Side-chain preferences of an antibody Fv against ThiS

The surface that this antibody Fv covers on ThiS, a thiamine biosynthesis protein from Burkholderiales, consists of two strands near the N terminus, the acidic turn joining them, and a neighboring loop from later in the chain. All structures and effects described here are computed, and none comes from a binding measurement.

Target sequence: MSTHIQIFLDDQALSLPAPLSLADLLQAHQRAPESVATALNGMFVAREARAQTQLAHGDAVLLFKAIVGG

Starting design: VH: EVQLVESGGGLVQPGGSLRLSCAASGFTLDNYDMHWVRQAPGKGLEWVASIYPGDDVPYYADSVKGRFTISADTSKNTAYLQMNSLRAEDTAVYYCARQEFEEGSGFYLGYWGQGTLVTVSS VL: DIQMTQSPSSLSASVGDRVTITCRASQSIRKYVAWYQQKPGKAPKLLIYSTSKLQSGVPSRFSGSRSGTDFTLTISSLQPEDFATYYCQQLRPRSSTFGEGTKVEIK

Folding the sequences together gives this model.
């Protein structure tokens, strides 16, 4: 672990070791990662893309209710 | 002791250019977002730009986007603000400030320089 | 962008008075509001961050609070050295907005 990034997850400011994917963030900080939808800096990120989505210093992740069946 | 010293202000004609420096001491620039904040005479504070030297990614207020460039040289422990196409409304004292981070609490500007005056006048 | 509407623009009060300054955010924001004091000819000085946390060395008569999108700085018993202009700030990872400022004059 050589570097930390500072990010927001909803209204929580976090300092986390980089590199860090969105999937890693949710695994560590969200009780039910598959129950939420996510936006990264205002742009939707599909569940399937989370593991390949690398977080950067200053990123803001918003969680909201996933819409089932739609 | 953390210190920030701005320099490079002066009198410049509209349309001209000026480069401000923010020399940092007492810490290494690499790990802190650095900000420029300006204050026109008799007016309030206006955020101008920020950069995180660790990834070299800048952000700008709409009022300066396309005209100003913030940068950092970590080997000189100095941040810069390149100001091009200057206008009368850019006349202000320009402060640099260091962003603090506290986990769970967020961000704030904990250390400020004393400012450098830029006057844009014909 | 978030707008921070600060009120009042100025006020006069006596030593010992309770003073209240308000910033209203144009949309729902997190607790990332800070308050600064600025005296003439000086750089701003941080008083409060994260809405209500007091910076080290700041007297306890200063406090901060929030109700919805309204953020409040309170001086519980105004002192002569509190003559200054006060600014709120919303600092987000990629942008920042200051309130217009409140000049506090002591009668």
């Amino acid at each position: 672990m050589s570097t930390h990034i500072q990010i927001f997850l909803d209204d929580q400011a976090l300092s986390l070791p980089a590199p860090l994917s969105l999937a890693d963030l949710l695994q560590a900080h969200q009780r039910a990662p598959e129950s939420v939808a996510t936006a990264l800096n205002g742009m939707f990120v599909a569940r399937e893309a989370r593991a390949q989505t690398q977080l950067a210093h200053g990123d803001a992740v918003l969680l909201f209710k996933a819409i089932v069946g739609g | 002791e953390v210190q920030l010293v701005e320099s490079g202000g002066g009198l410049v004609q509209p349309g001209g250019s000026l480069r401000l420096s923010c020399a940092a001491s007492g810490f290494t620039l690499d790990n802190y977002d650095m900000h420029w904040v300006r204050q026109a005479p008799g007016k309030g504070l206006e955020w101008v730009a920020s950069i995180y030297p660790g990834d070299d990614v800048p952000y700008y207020a709409d009022s300066v986007k396309g005209r100003f460039t913030i940068s950092a040289d970590t080997s000189k422990n100095t941040a810069y603000l390149q100001m091009n196409s200057l206008r009368a409304e850019d006349t202000a004292v320009y402060y640099c400030a260091r962003q603090e981070f506290e986990e769970g609490s967020g961000f704030y500007l904990g250390y400020w320089g004393q400012g450098t005056l830029v006057t844009v006048s014909s | 962008d978030i707008q921070m509407t600060q009120s009042p623009s100025s006020l006069s009060a006596s030593v010992g008075d309770r003073v209240t300054i308000t910033c209203r955010a144009s949309q729902s924001i997190r607790k990332y509001v800070a308050w600064y004091q600025q005296k003439p000819g000086k750089a701003p000085k941080l008083l409060i961050y994260s809405t209500s946390k007091l910076q080290s060395g700041v007297p306890s008569r200063f406090s901060g609070s929030r109700s919805g999108t309204d953020f409040t700085l309170t001086i519980s018993s105004l002192q002569p050295e509190d003559f200054a202009t006060y600014y709120c700030q919303q600092l987000r990872p990629r942008s920042s907005t200051f309130g217009e400022g409140t000049k506090v004059e002591i009668k």

Binder residues are marked HC (heavy chain) or LC (light chain) and numbered sequentially along each chain; unmarked residues belong to ThiS. Initially, HC CDR3 lies across the strands, HC D33 and HC Y52 meet H57, and the light chain reaches F8, the turn at D10 and D11, and D59. Each variant is compared with the reference, the best design up to that point.

HC G104E/G106L/F107W with LC P93S, all in the CDR3 loops, is predicted to impair binding. In the reference, HC G104 makes a backbone hydrogen bond with A13, HC G106 grazes A13, HC F107 lies against Q6 and F8, and LC P93 against F8 and G58. The variant cannot be placed reliably. Added bulk may crowd the strands, but no single substitution can be blamed.

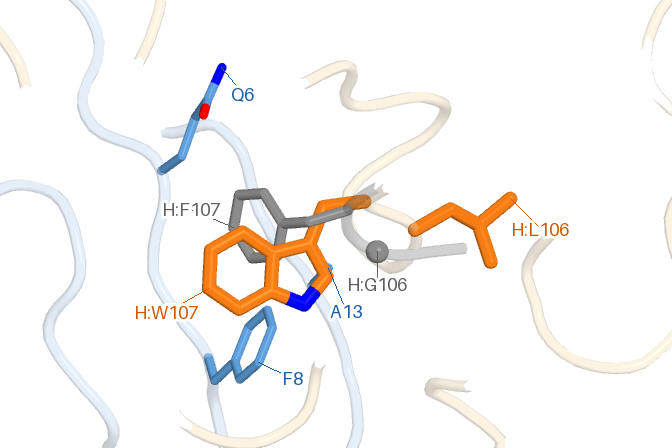
HC F107W and HC G106L laid onto the earlier pose near Q6, F8 and A13, with old side chains gray, new ones orange and target residues blue. Dashes in these pictures mark polar contacts in a single prediction; the text counts only contacts that most of the models share.

LC Y32F, in CDR1, is predicted to improve binding. The tyrosine rests on F8 and hydrogen-bonds to the D11 backbone; phenylalanine gives up that bond but packs against both residues, while HC F101 also reaches F8. A buried hydroxyl must pay for shedding water, and this one perhaps does not repay the cost. The variant becomes the reference.

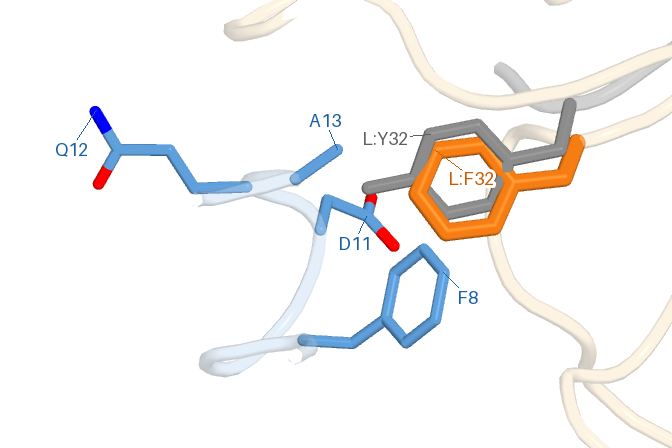
LC Y32F with F8, D11, Q12 and A13.

Combining HC F101P in CDR3 with LC K31R in CDR1 is predicted to impair binding severely. HC F101 spans Q6, F8, A13 and L14 in the reference, and LC K31 touches D11. No dependable pose emerges for the variant. Proline removes a broad ring and constrains the backbone, making it the likelier cause, although the arginine may contribute.

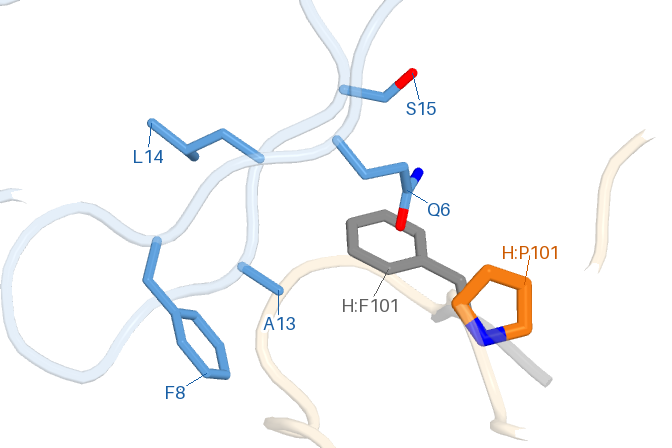
HC F101P with Q6, F8, A13, L14 and S15.

HC G54P, in CDR2, leaves predicted binding essentially unchanged. Neither residue makes a lasting contact with ThiS, which may explain the tolerance, and the CDR3 rings shift only among neighboring strand residues. The reference is kept.

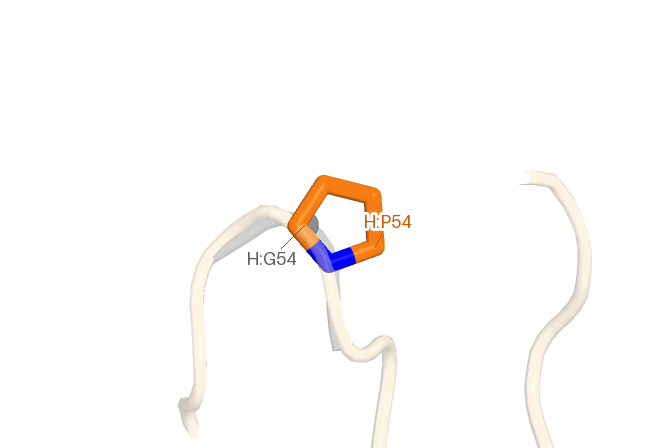
HC G54P, with no target residue close enough to be drawn.

For HC F107Y with LC R30N, the prediction is impaired binding. The tyrosine keeps the contact with F8, packs against Q6 and hydrogen-bonds to its backbone. In LC CDR1, however, the shorter asparagine only brushes the target, losing the arginine's hydrogen bond to the D10 backbone and its contact with L62. Removing a positive charge beside the acidic turn may outweigh the new bond, though the two effects are not separated.

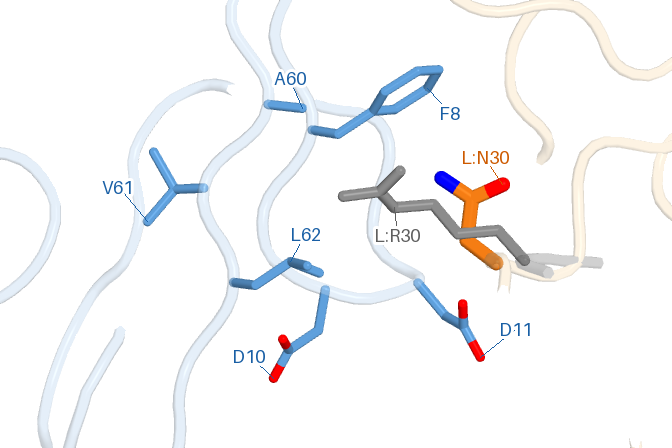
LC R30N with F8, D10, D11 and L62.

HC Y52H, in CDR2, is predicted to impair binding. Histidine sits against H57 just as tyrosine does, so the contacts offer no clear explanation. The smaller, more polar ring may simply cover the target's imidazole less well.

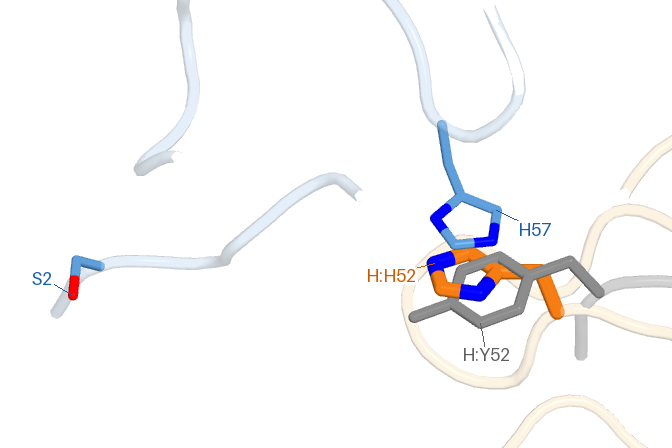
HC Y52H with S2 and H57.

A large impairment of binding is predicted for HC D55S/F101Y/F107L with LC P93S. HC D55, in CDR2, only skims H57, but the other three original residues all lie against F8, and the variant has no reliable placement. Altering so much of the nonpolar cover of F8 at once is a plausible cause.

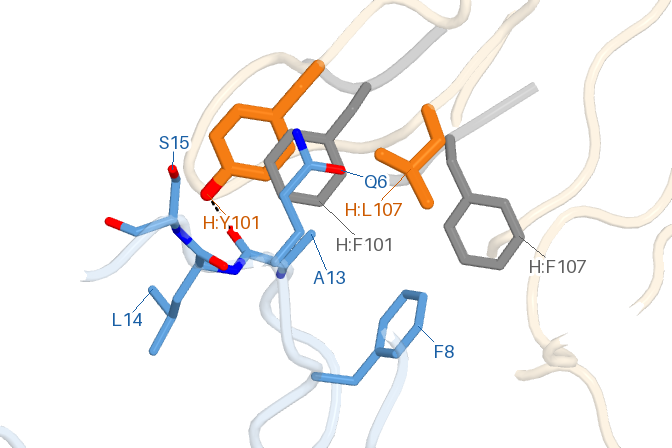
HC F101Y and HC F107L with Q6, F8, A13, L14 and S15.

HC D55K alone is predicted to impair binding. The aspartate's contact with H57 is marginal, yet with lysine the pose becomes uncertain. Losing so light a contact hardly explains the result; the long, positive side chain may be unwelcome here.

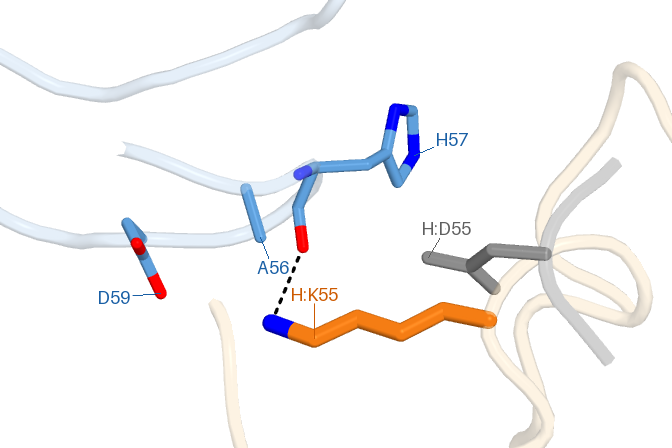
HC D55K with A56, H57 and D59.

With HC Y52L, the prediction is impaired binding. The tyrosine ring that lies against H57 gives way to a branched aliphatic group, and no trustworthy pose is found. Taken with the histidine result, this suggests that H57 is best met by a large, flat ring.

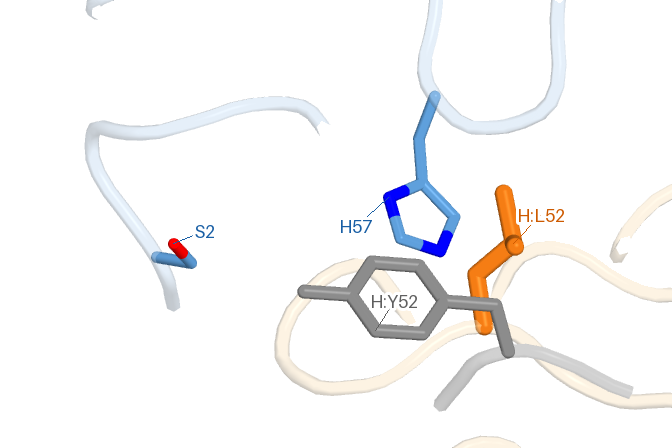
HC Y52L with S2 and H57.

HC S105I in CDR3, paired with LC F32P, is predicted to impair binding. Isoleucine, like the serine before it, scarcely reaches the target near A13. Proline keeps F8 but loses D11, and hydrogen bonds from LC R30 to the D10 backbone and from HC E103 to the S15 backbone disappear. Proline may distort LC CDR1, although its effect is not isolated.

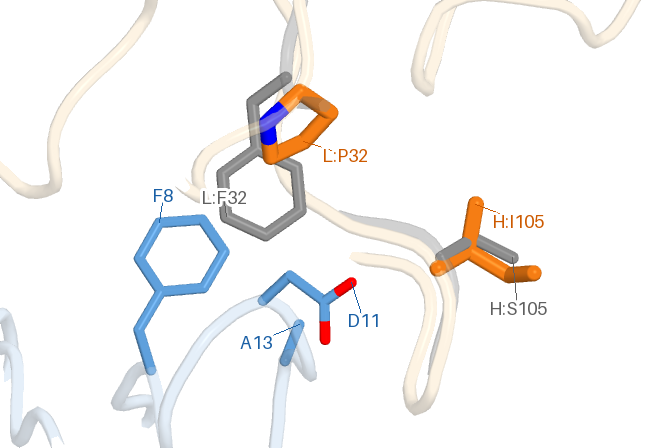
LC F32P and HC S105I with F8, D11 and A13.

HC F107M with LC R92F is predicted to improve binding. Methionine preserves the contact with F8. In LC CDR3, an arginine with no stable partner becomes a ring lying against F8 and A60, while LC F32 loses its contact with D11. Burial of more nonpolar surface is the probable source of the gain, but neither substitution is tested alone. Both pass into the new reference.

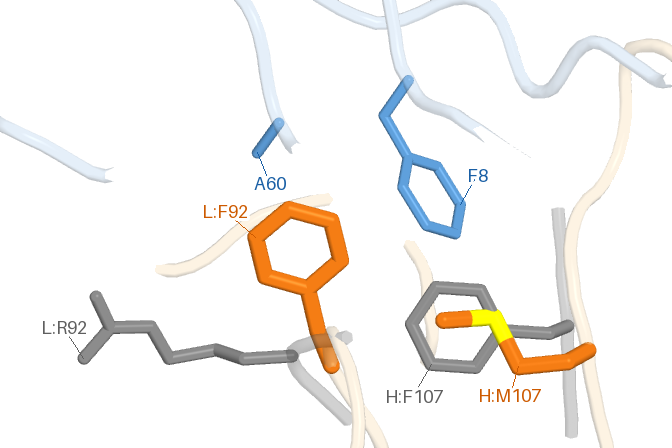
HC F107M and LC R92F with F8 and A60.

Binding is predicted to improve with HC D55Q/M107F and LC L91H/P93G. The glutamine packs against T3 and hydrogen-bonds to the H4 backbone, where the aspartate only skimmed H57. The restored phenylalanine covers Q6 as well as F8. In LC CDR3, histidine brushes F8, which leucine did not steadily touch, and glycine trades the proline's packing for glancing contact with F8, N41, G58 and A60.

New backbone hydrogen bonds also run from HC Y59 to H57 and from LC K31 to D11, while that from LC R30 to D10 is lost. The Fv may be settling differently on the surface, so credit belongs to the set, which becomes the reference.

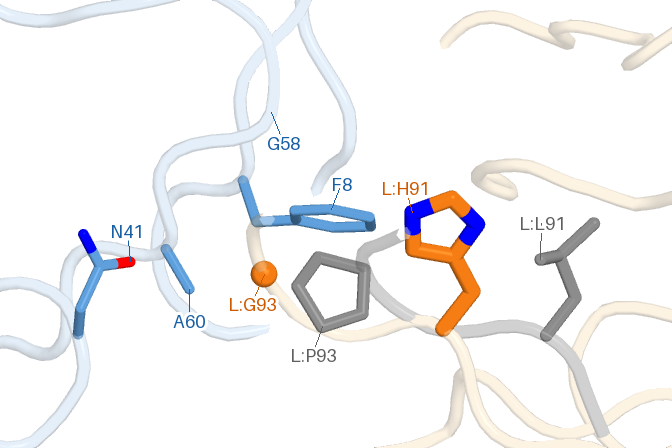
LC P93G and LC L91H with F8, N41, G58 and A60.

HC F101M is predicted to impair binding. Methionine touches the same residues as phenylalanine, namely Q6, A13, L14 and S15, so the loss is not evident from the contacts. A rigid ring probably covers this stretch of strand better than a flexible chain.

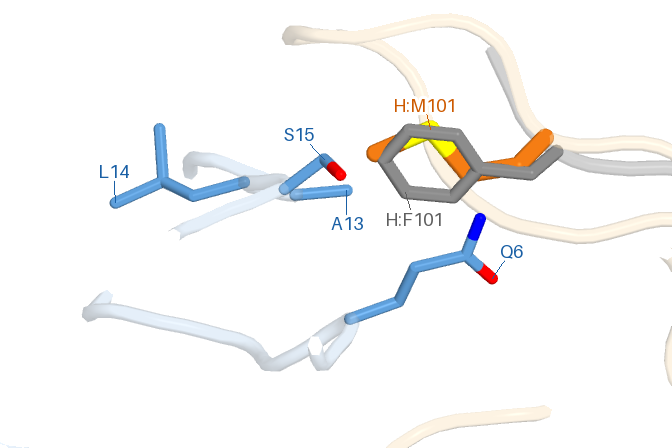
HC F101M with Q6, A13, L14 and S15.

HC Y108W, in CDR3, makes no appreciable difference to predicted binding. Neither ring engages ThiS steadily, so the extra aromatic surface apparently has nothing to bury. The tyrosine stays.

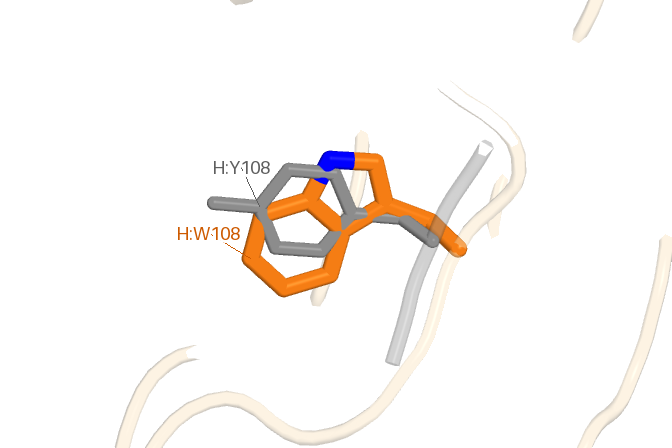
HC Y108W, with no target residue within drawing range.

HC E103Y together with LC F32Y is predicted to impair binding. The CDR3 tyrosine packs against L14, which the glutamate only grazed. The LC tyrosine still lies on F8 and D11 and adds hydrogen bonds to the backbones of D10, D11 and Q12. These extra contacts bring no benefit overall, in keeping with the earlier preference for phenylalanine at LC 32, though HC E103Y may share the responsibility.

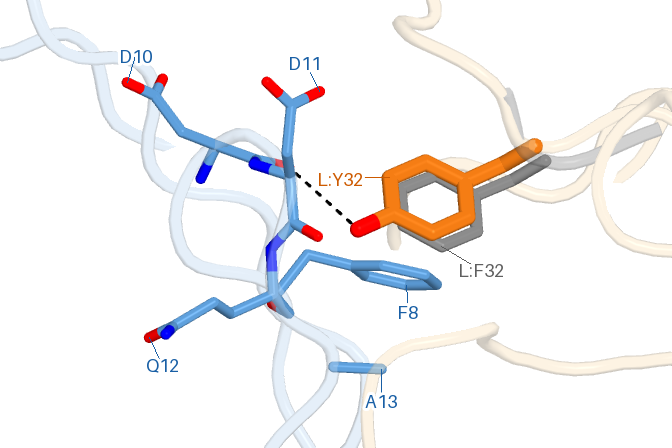
LC F32Y with F8, D10, D11, Q12 and A13.

LC F32Y/F92R/G93A/R94K is predicted to impair binding greatly. It returns the hydroxyl to LC 32, removes the ring covering F8, A60 and L62, adds a methyl group at LC 93 and alters the salt-bridge partner of D59. The variant has no credible pose, and the individual contributions remain unknown.

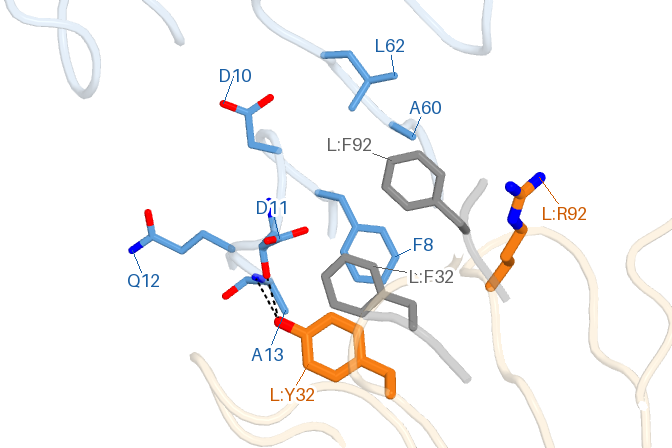
LC F32Y and LC F92R with F8, D10, D11, A60 and L62.

For LC G93D, a severe impairment of binding is predicted. Glycine lies close to F8, N41, G58 and A60, whereas aspartate holds no steady contact. LC R30 also loses its packing on D10 and L62, and LC F92 leaves L62. A carboxylate is probably hard to accommodate on this largely nonpolar patch near D59, and may displace the surrounding loops.

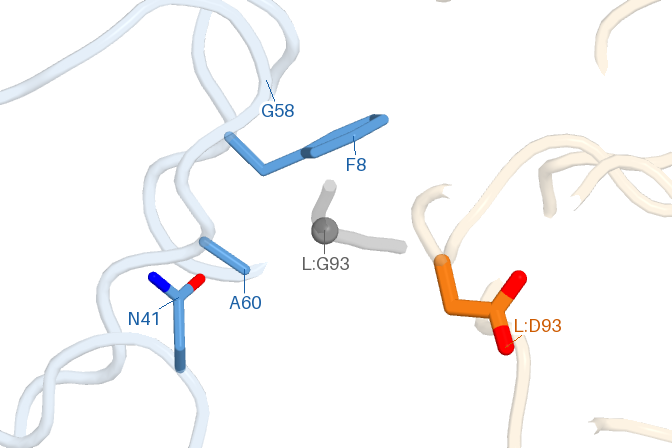
LC G93D with F8, N41, G58 and A60.

LC K31V/F32I is also predicted to impair binding sharply. Valine loses the lysine's hydrogen bond to the D11 backbone, isoleucine keeps F8 but not D11 or Q12, and the salt bridge between LC R30 and D11 disappears. Two short, branched side chains seem to leave CDR1 with little hold on the acidic turn.

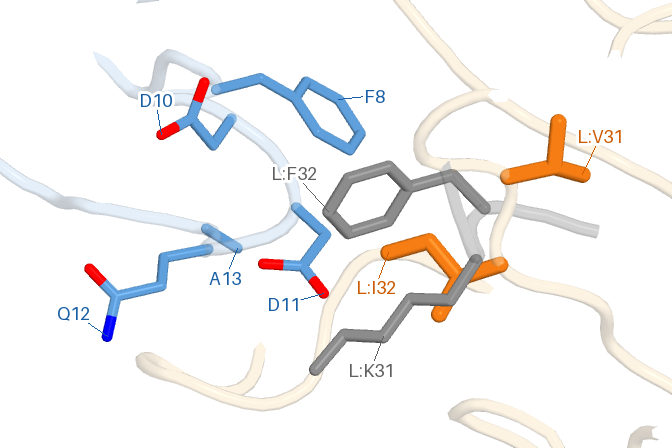
LC F32I and LC K31V with F8, D10, D11, Q12 and A13.

The best design overall carries HC D55Q and LC Y32F/L91H/R92F/P93G. It is predicted to bind far better than the starting design, and its interface is modelled with confidence.

Final design: VH: EVQLVESGGGLVQPGGSLRLSCAASGFTLDNYDMHWVRQAPGKGLEWVASIYPGQDVPYYADSVKGRFTISADTSKNTAYLQMNSLRAEDTAVYYCARQEFEEGSGFYLGYWGQGTLVTVSS VL: DIQMTQSPSSLSASVGDRVTITCRASQSIRKFVAWYQQKPGKAPKLLIYSTSKLQSGVPSRFSGSRSGTDFTLTISSLQPEDFATYYCQQHFGRSSTFGEGTKVEIK

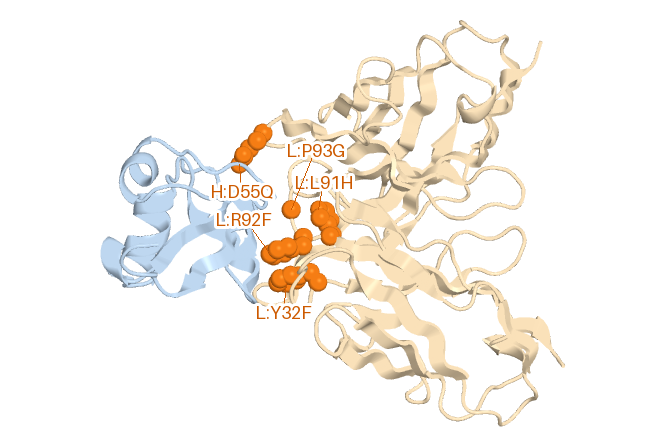
The final complex, with ThiS pale blue, the Fv pale orange and side chains that differ from the start as orange spheres.

The predictions favor a binder that surrounds F8 with nonpolar side chains: phenylalanine at LC 32 and LC 92, and phenylalanine at HC 107, where methionine also appears acceptable. The adjoining strands are best covered by phenylalanine at HC 101, with HC G104 bonding to the A13 backbone. Around this core, the favored design sets positive charges against the acidic residues, with LC R30 and LC K31 at D11 and LC R94 at D59. H57 is held by the ring of HC Y52 and hydrogen bonds from HC D33 and HC Y59, while neutral HC Q55 reaches the H4 backbone.

The clearest features to avoid, on the same predictions, are aspartate in place of the small glycine at LC 93, lysine at HC 55, histidine or leucine at HC 52, methionine at HC 101 and a hydroxyl on LC 32. Proline at HC 101 or LC 32 is suspect, though seen only in combinations. Extra hydrogen bonds do not by themselves improve predicted binding, and the substitutions at HC 54 and HC 108, away from the target, offer no gain.